A nanobody for a MerR family regulator, round by round

The target is a MerR family transcriptional regulator from Erysipelotrichales.

Target sequence: MEYTIKEVTKKYNLSASTLRYYEKEGLLPKIKKNQSNQRVYDDDDLSWLDIIMCMRKTGMTIAYIKNYIELCQEGDNTINQRYEIFLKQKEILLLQQQELEKNIETVNYKINLYKEKLLK

Starting nanobody, numbered sequentially along the chain: QVQLVESGGGSVQAGGSLRLSCAASGSTSGIFAMGWFRQAPGKEREGVAALYIVTGRTYYANSVKGRFTVSLDNAKNTVYLQMNSLKPEDTALYYCAAGALPDSPRFSAKNMDYWGQGTQVTVSA

Computed backbone of the complex, before any changes:
Amino acid sequence: MEYTIKEVTKKYNLSASTLRYYEKEGLLPKIKKNQSNQRVYDDDDLSWLDIIMCMRKTGMTIAYIKNYIELCQEGDNTINQRYEIFLKQKEILLLQQQELEKNIETVNYKINLYKEKLLK
Amino acid sequence: QVQLVESGGGSVQAGGSLRLSCAASGSTSGIFAMGWFRQAPGKEREGVAALYIVTGRTYYANSVKGRFTVSLDNAKNTVYLQMNSLKPEDTALYYCAAGALPDSPRFSAKNMDYWGQGTQVTVSA
Repeated sequence: MEYTIKEVTKKYNLSASTLRYYEKEGLLPKIKKNQSNQRVYDDDDLSWLDIIMCMRKTGMTIAYIKNYIELCQEGDNTINQRYEIFLKQKEILLLQQQELEKNIETVNYKINLYKEKLLK
Repeated sequence: QVQLVESGGGSVQAGGSLRLSCAASGSTSGIFAMGWFRQAPGKEREGVAALYIVTGRTYYANSVKGRFTVSLDNAKNTVYLQMNSLKPEDTALYYCAAGALPDSPRFSAKNMDYWGQGTQVTVSA
């Protein structure tokens, strides 16, 4: 099945500029164009976009995602390098979790302080 | 460590409807996609429908588009396949499958890491 850029932007709630940026940066391999020079996406392209958006949700940079996709296309010799990408992302997420926990403590302190003032 | 249990199969007349369920249990947090495959007697297993967990995108084989709908209940870790306007050609053993983030984009059995035991759907003329 083939999709226009407008259909993809609506389906994923993404801007056309974001899709063109992903293509320019090499995340979406070889988007085809029809006879009217308009971009045409197929189901494989949408599946790559699903993968990209999953990785973006973990906070992974565009550069890391590009590297991952390239390693996948190179074959099984790159499995260790792909593993290292996810190990690094896990470390980043764990540090962010620790910082979020500290911020929650700060907010809770203020909540409890004002809660006591309201009960007075 | 993911276990998939299908239910909802059975017999129905052509034009009828069935709803299949697939409950996932175990270490389900890493699932990227869940979907349905089917295998008719004497034929190869084919992909029917899929749901991509993060994006919510659905995929349907051409033979079932407009008749089948896949959906997810996140609270119950259960994916559903609503099958409407059933035809005798839909008769098959239906398998639920789930996979982690794949190395390639194709929805295929090779990209699925977990499988249910299957539930029979029979559509009579």

All structures and binding outcomes here are computed predictions, not measurements.

1. In the starting design, our first reference, Phe32 of the CDR1 loop rests against the target's Asp50, Ile51 and Cys54, and Val54 of CDR2 touches that same cysteine. Is a variant with Phe32Trp and Val54Ser predicted to bind more strongly? No, it appears to bind more weakly. It finds no reliable placement on the target. Tryptophan may be too bulky, or serine too polar for a nonpolar contact, but the two effects cannot be separated.

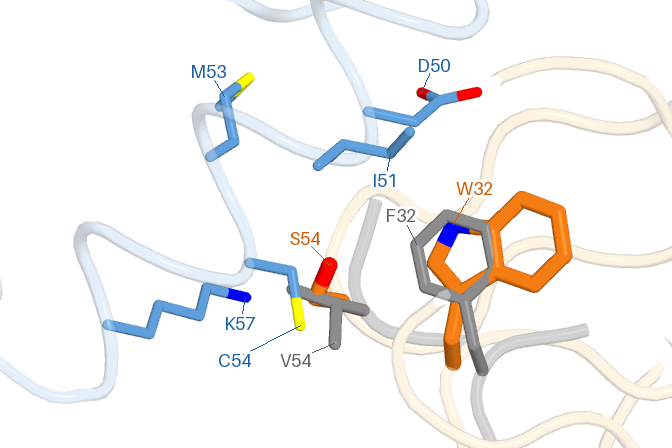
Phe32Trp and Val54Ser, with old side chains in gray, new ones in orange, and the target's Asp50, Ile51, Met53, Cys54 and Lys57 in blue. Throughout, dashed lines are the polar contacts of just the one model drawn; some don't hold up in repeat predictions, and the text doesn't count them.

2. Phe32Leu replaces the same ring, while Tyr59Val changes a CDR2 residue lying against the target's Asp43. Does this pair make the nanobody a less effective binder? Yes, it is predicted to be less effective. Its position on the target is uncertain. Both mutations trade an aromatic ring for a smaller branched side chain, which may cover less of the target's surface.

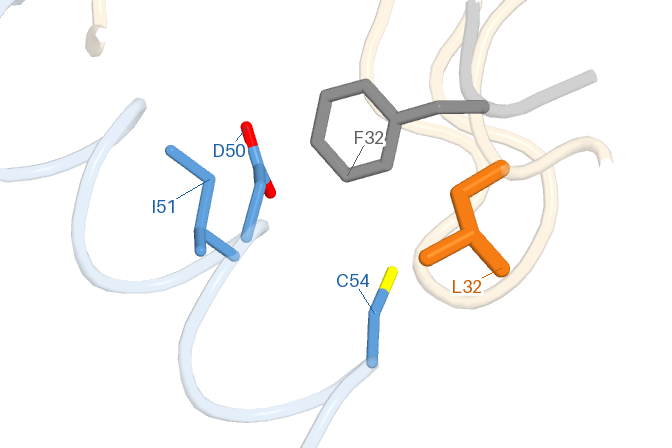
Phe32Leu beside the target's Asp50, Ile51 and Cys54.

3. Met34Ile in CDR1 and Ala109Pro in CDR3 alter residues that make no consistent contact with the target. Would they disrupt binding? No, they enhance predicted binding, and both enter the reference. Neither new residue holds a contact either, so the interface doesn't explain the gain. Proline restricts the backbone and isoleucine is less flexible than methionine, so either might steady a loop.

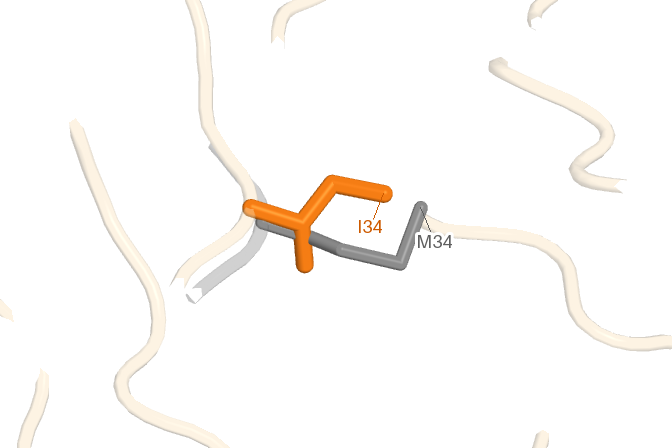
Met34Ile, with no target residue near enough to draw.

4. The binder's Tyr52, in CDR2, leans on the target's Asp50. Its Asp103, in CDR3, forms a hydrogen bond to the target's Tyr68 and a salt bridge with Arg82. Do Tyr52His and Asp103Thr improve binding, or are they a liability? They are a large predicted liability. No convincing complex emerges. Threonine lacks the charge for a salt bridge and histidine offers a smaller ring, so either could be responsible.

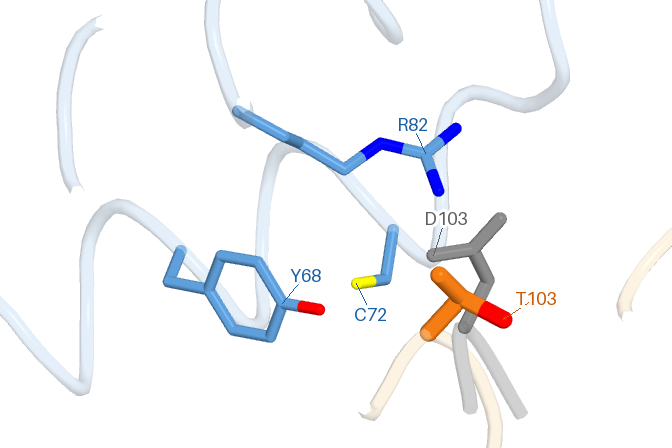
Asp103Thr with the target's Tyr68, Cys72 and Arg82.

5. Ile31Phe enlarges a CDR1 residue that has no lasting contact with the target. Would this variant bind less well than the reference? No, it is expected to bind better, and it becomes the new reference. Phe31 forms no steady contact of its own, but other binder residues shift. Val54 reaches the target's Met53 and Pro102 reaches its Cys54, while Leu101 leaves the target's Ile51, Cys54 and Met55. The ring may help indirectly, by changing how the loops settle.

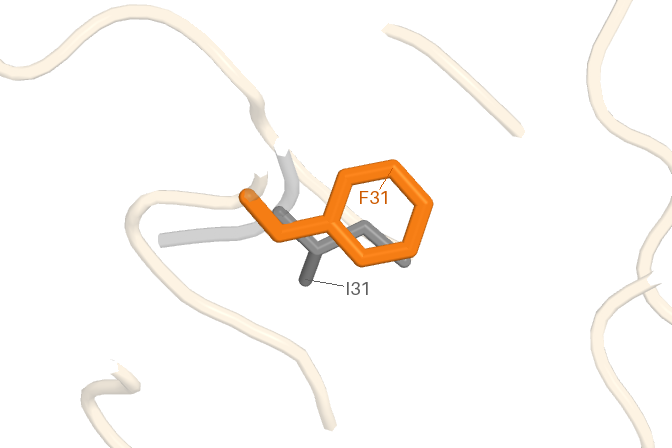
Ile31Phe, with no target residue within drawing distance.

6. Asp103Ile replaces the partner of the target's Arg82. Pro105His changes a CDR3 residue that sits on the target's Ser47 and Trp48, with a backbone hydrogen bond to that serine. Would this be a stronger or a weaker candidate? Weaker, the prediction suggests. His105 keeps the backbone bond and touches the target's Asp44 and Ser47, but not Trp48. Ile103 only grazes the target's Tyr68, Cys72 and Arg82. Losing the salt bridge and the tryptophan contact may outweigh new packing between the binder's Pro102 and the target's Tyr68.

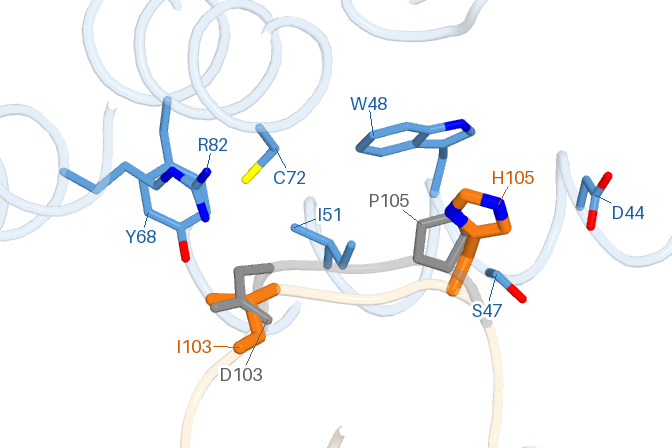
Pro105His and Asp103Ile among target residues including Asp44, Ser47, Trp48, Tyr68 and Arg82.

7. Arg57 in CDR2 forms a salt bridge with the target's Asp50, hydrogen bonds to Tyr12 and Ser47, and lies against Tyr12, Leu46 and Asp50. Arg57Tyr comes with Asp103Asn, opposite the target's Arg82. Is this variant predicted to bind more strongly? No, it appears to bind far more weakly. The model cannot place it with confidence. Each mutation removes a charge used in a salt bridge, a plausible cause of the drop.

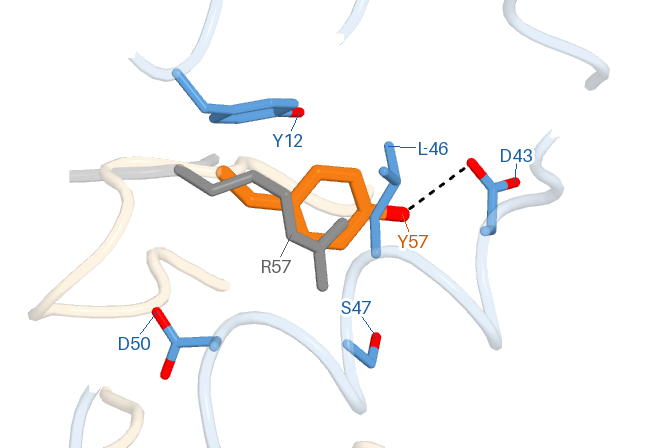
Arg57Tyr with the target's Tyr12, Asp43, Leu46, Ser47 and Asp50.

8. Tyr52His now comes alone, changing the ring that meets the target's Asp50. Does it render the binder less effective? Yes, far less effective in the prediction. The binding arrangement is again unresolved. This mutation could account for round 4 without any help from Asp103Thr, and it suggests that histidine cannot substitute for tyrosine's larger, hydroxyl-bearing ring.

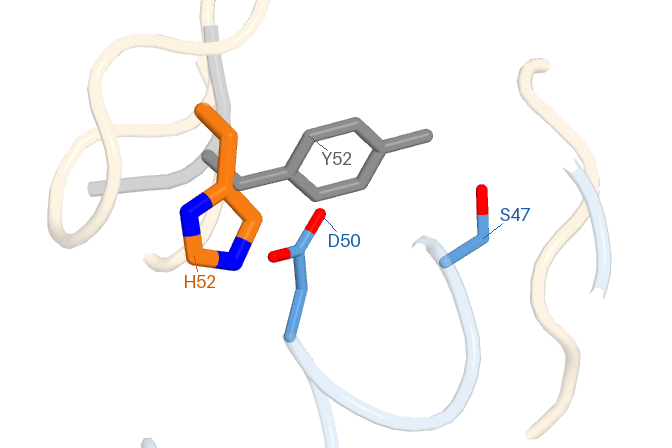
Tyr52His next to the target's Ser47 and Asp50.

9. Pro102 in CDR3 nestles against the target's Ile51 and Cys54, and its backbone hydrogen bonds to Tyr68. Its neighbor Asp103 pairs with the target's Arg82. Do Pro102Tyr and Asp103Pro help binding, or are they a liability? They are a severe liability for modelled binding. The variant has no dependable bound position. Moving the proline along by one residue may reshape the loop, on top of adding bulk and removing a charge.

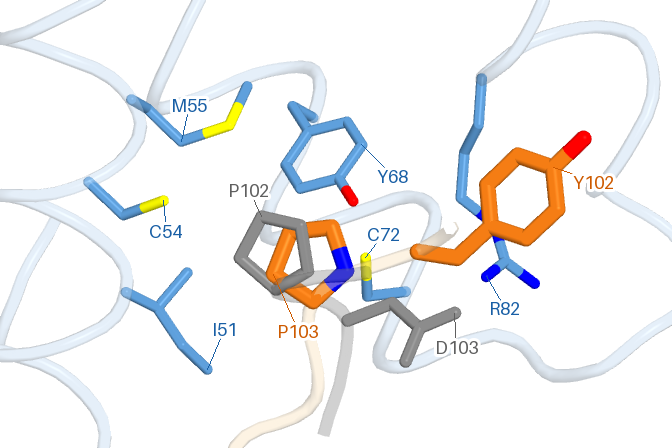
Pro102Tyr and Asp103Pro laid onto the earlier design's pose, near target residues including Ile51, Cys54, Tyr68 and Arg82.

10. Tyr52Lys puts a positive charge where the ring touches the target's acidic Asp50. Would it bind less well than the reference? Yes, it is predicted to bind much less well. Lys52 does form a salt bridge with Asp50. Meanwhile, the binder's Leu101 returns to the target's Ile51, Cys54 and Met55, and Pro102 loses its contact with that cysteine. A charge pair on a flexible side chain apparently cannot replace the fit of tyrosine.

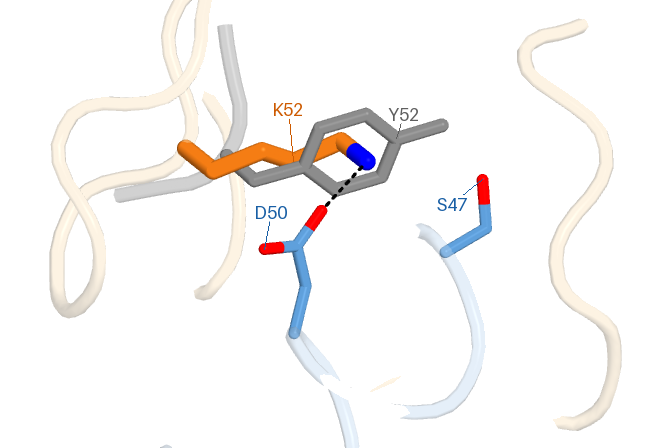
Tyr52Lys next to the target's Ser47 and Asp50.

11. Arg57Leu replaces the arginine that engages the target's Tyr12, Leu46, Ser47 and Asp50. Would it disrupt binding? Yes, predicted binding is badly disrupted. There is no trustworthy complex to inspect. Leucine's side chain can form neither hydrogen bonds nor a salt bridge, so this polar patch probably needs arginine's charge and reach.

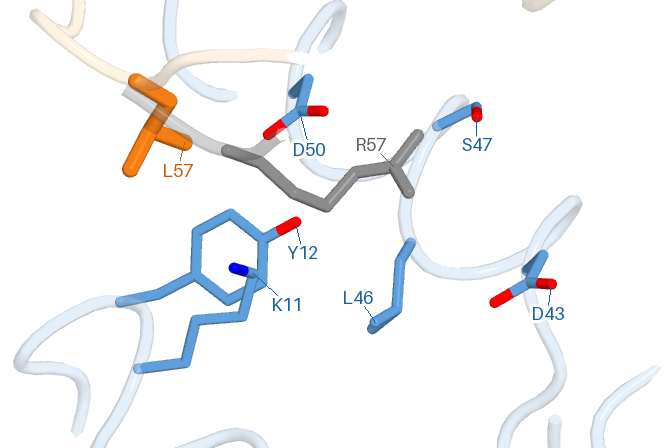
Arg57Leu with the target's Lys11, Tyr12, Asp43, Leu46, Ser47 and Asp50.

12. Tyr59Lys in CDR2 and Gly99Gln in CDR3 change two residues without a steady target contact in the current reference. Would this be a stronger or a weaker candidate? Stronger, according to the prediction, and both mutations are carried forward. Lys59 now touches the target's Asp43, while Gln99 finds no regular partner. The binder's Arg57 adds a salt bridge with that same aspartate, and Pro105 reaches the target's Ile51. Extra positive charge plausibly suits this acidic stretch, though the gain cannot be assigned to either mutation alone.

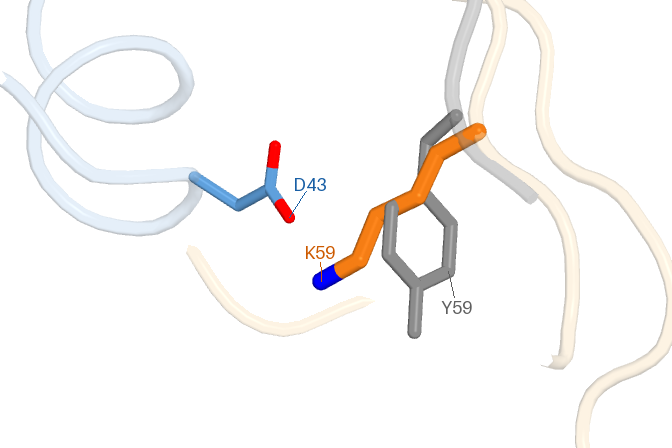
Tyr59Lys beside the target's Asp43.

13. Tyr52Lys again replaces the ring against the target's Asp50. This time it comes with Arg106Leu, at a CDR3 residue that forms a salt bridge with the target's Asp44. Is the pair predicted to bind more strongly? No, it appears far weaker. No clear binding mode is found. Tyr52Lys was already costly alone, so this round says little about the worth of the Arg106 salt bridge.

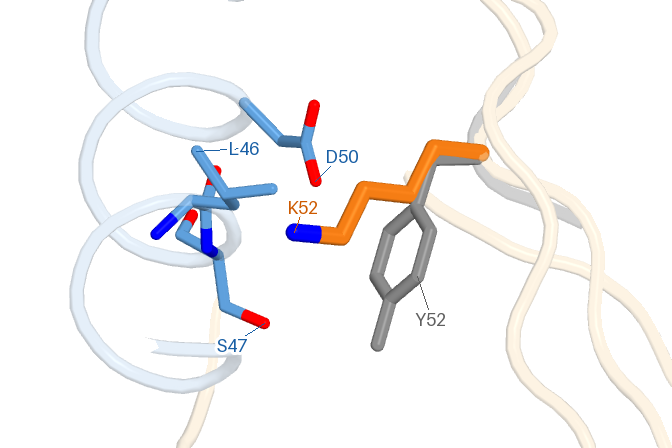
Tyr52Lys laid onto the earlier design's pose, with the target's Leu46, Ser47 and Asp50.

14. Phe32Val shrinks the side chain covering the target's Asp50, Ile51 and Cys54, and Ser104Ile changes a CDR3 residue that just brushes Ile51. Do they make the binder less effective? Yes, much less effective, as modelled. Val32 only skims the target's Ile51 and Cys54, and Ile104 remains marginal. The binder's Pro102 also loses its contact with the target's Cys54 and its bond to Tyr68. Valine is probably too short to fill the ring's place, although Ser104Ile may contribute.

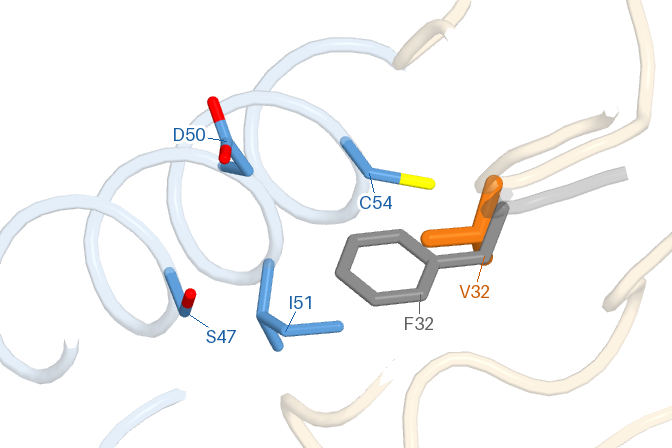
Phe32Val with the target's Ser47, Asp50, Ile51 and Cys54.

15. Phe32Tyr adds a hydroxyl to that same ring, while Tyr52Gly removes the other ring resting on the target's Asp50. Is this an improvement or a liability? It is a major liability for predicted binding. Tyr32 keeps the old packing and adds a hydrogen bond to the backbone of the target's Ser47, but Gly52 holds no contact. The binder's Val54 and Thr55 lose the target's Met53, and Arg57 loses its bridge to Asp43, though CDR3 picks up contacts. Given the other results at position 52, the missing tyrosine is the likelier cause.

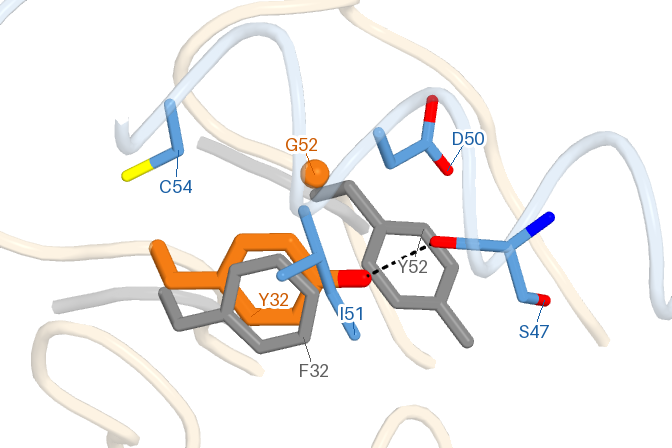
Phe32Tyr and Tyr52Gly with the target's Ser47, Asp50, Ile51 and Cys54.

16. Tyr52Ser changes the residue on the target's Asp50, and Pro102Tyr changes the one meeting its Ile51, Cys54 and Tyr68. Would this variant bind less well than the reference? Yes, it is expected to bind far less well. Its placement is too uncertain to read contacts from. Serine keeps a hydroxyl but lacks the ring, and tyrosine may crowd the space that proline occupied.

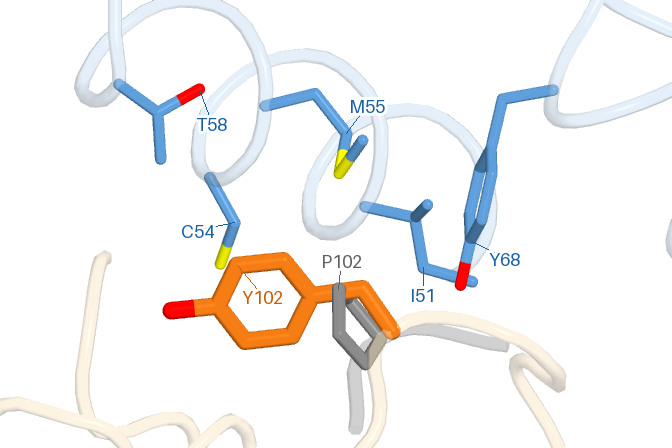
Pro102Tyr with the target's Ile51, Cys54, Met55, Thr58 and Tyr68.

17. Ile34Met restores the original residue at a position with no regular target contact, and Pro102Val replaces the proline on the target's Ile51 and Cys54. Would they disrupt binding? Yes, computed binding suffers greatly. Val102 keeps the backbone bond to the target's Tyr68 and the contact with Ile51, but trades Cys54 for Met55. The binder's Pro105 loses its backbone bond to the target's Ser47. Proline's rigidity may hold CDR3 in shape, but undoing part of round 3 could matter too.

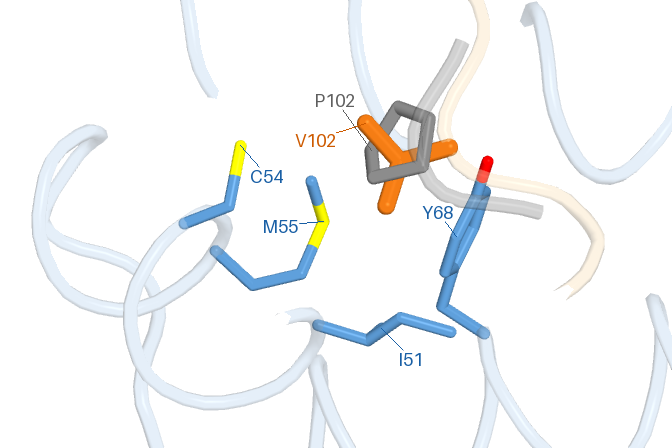
Pro102Val with the target's Ile51, Cys54, Met55 and Tyr68.

The best design is the reference from round 12, carrying Ile31Phe, Met34Ile, Tyr59Lys, Gly99Gln and Ala109Pro. It is predicted to bind far better than the start, with moderate confidence in its modelled interface.

Final sequence: QVQLVESGGGSVQAGGSLRLSCAASGSTSGFFAIGWFRQAPGKEREGVAALYIVTGRTKYANSVKGRFTVSLDNAKNTVYLQMNSLKPEDTALYYCAAQALPDSPRFSPKNMDYWGQGTQVTVSA

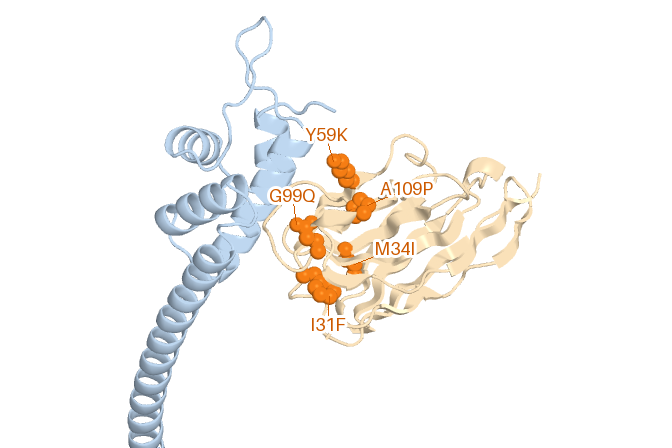
The final complex, with the target in pale blue, the binder in pale orange and side chains that differ from the start as orange spheres.

So what does this target want? The predictions favor a binder that covers the helical surface around the target's Asp50, Ile51 and Cys54 with aromatic and compact nonpolar side chains. The binder's Tyr52 is the clearest case, since histidine and lysine each fare much worse alone. Phe32, Val54, Pro102 and Pro105 also look worth keeping, although they are only changed in pairs. The prolines add backbone hydrogen bonds to the target's Tyr68 and Ser47, and the binder's Thr55, never varied, bonds to the target's Asp50.

Around that center, the predictions favor complementary charges. The binder's Arg57, the best supported, pairs with the target's Asp43 and Asp50. Its Lys59 and Arg106 meet the target's Asp43 and Asp44, respectively, while its acidic Asp103 faces the target's Arg82. Loop positions outside the interface deserve attention too, as Lys59 is the only retained mutation in steady contact with the target.

The changes to avoid, on these predictions, are shrinking the binder's rings at 32 and 52, removing its charges at 57 and 103, and replacing its prolines at 102 and 105. Even variants that gain a salt bridge or hydrogen bond are predicted to bind much more weakly when they give up Tyr52.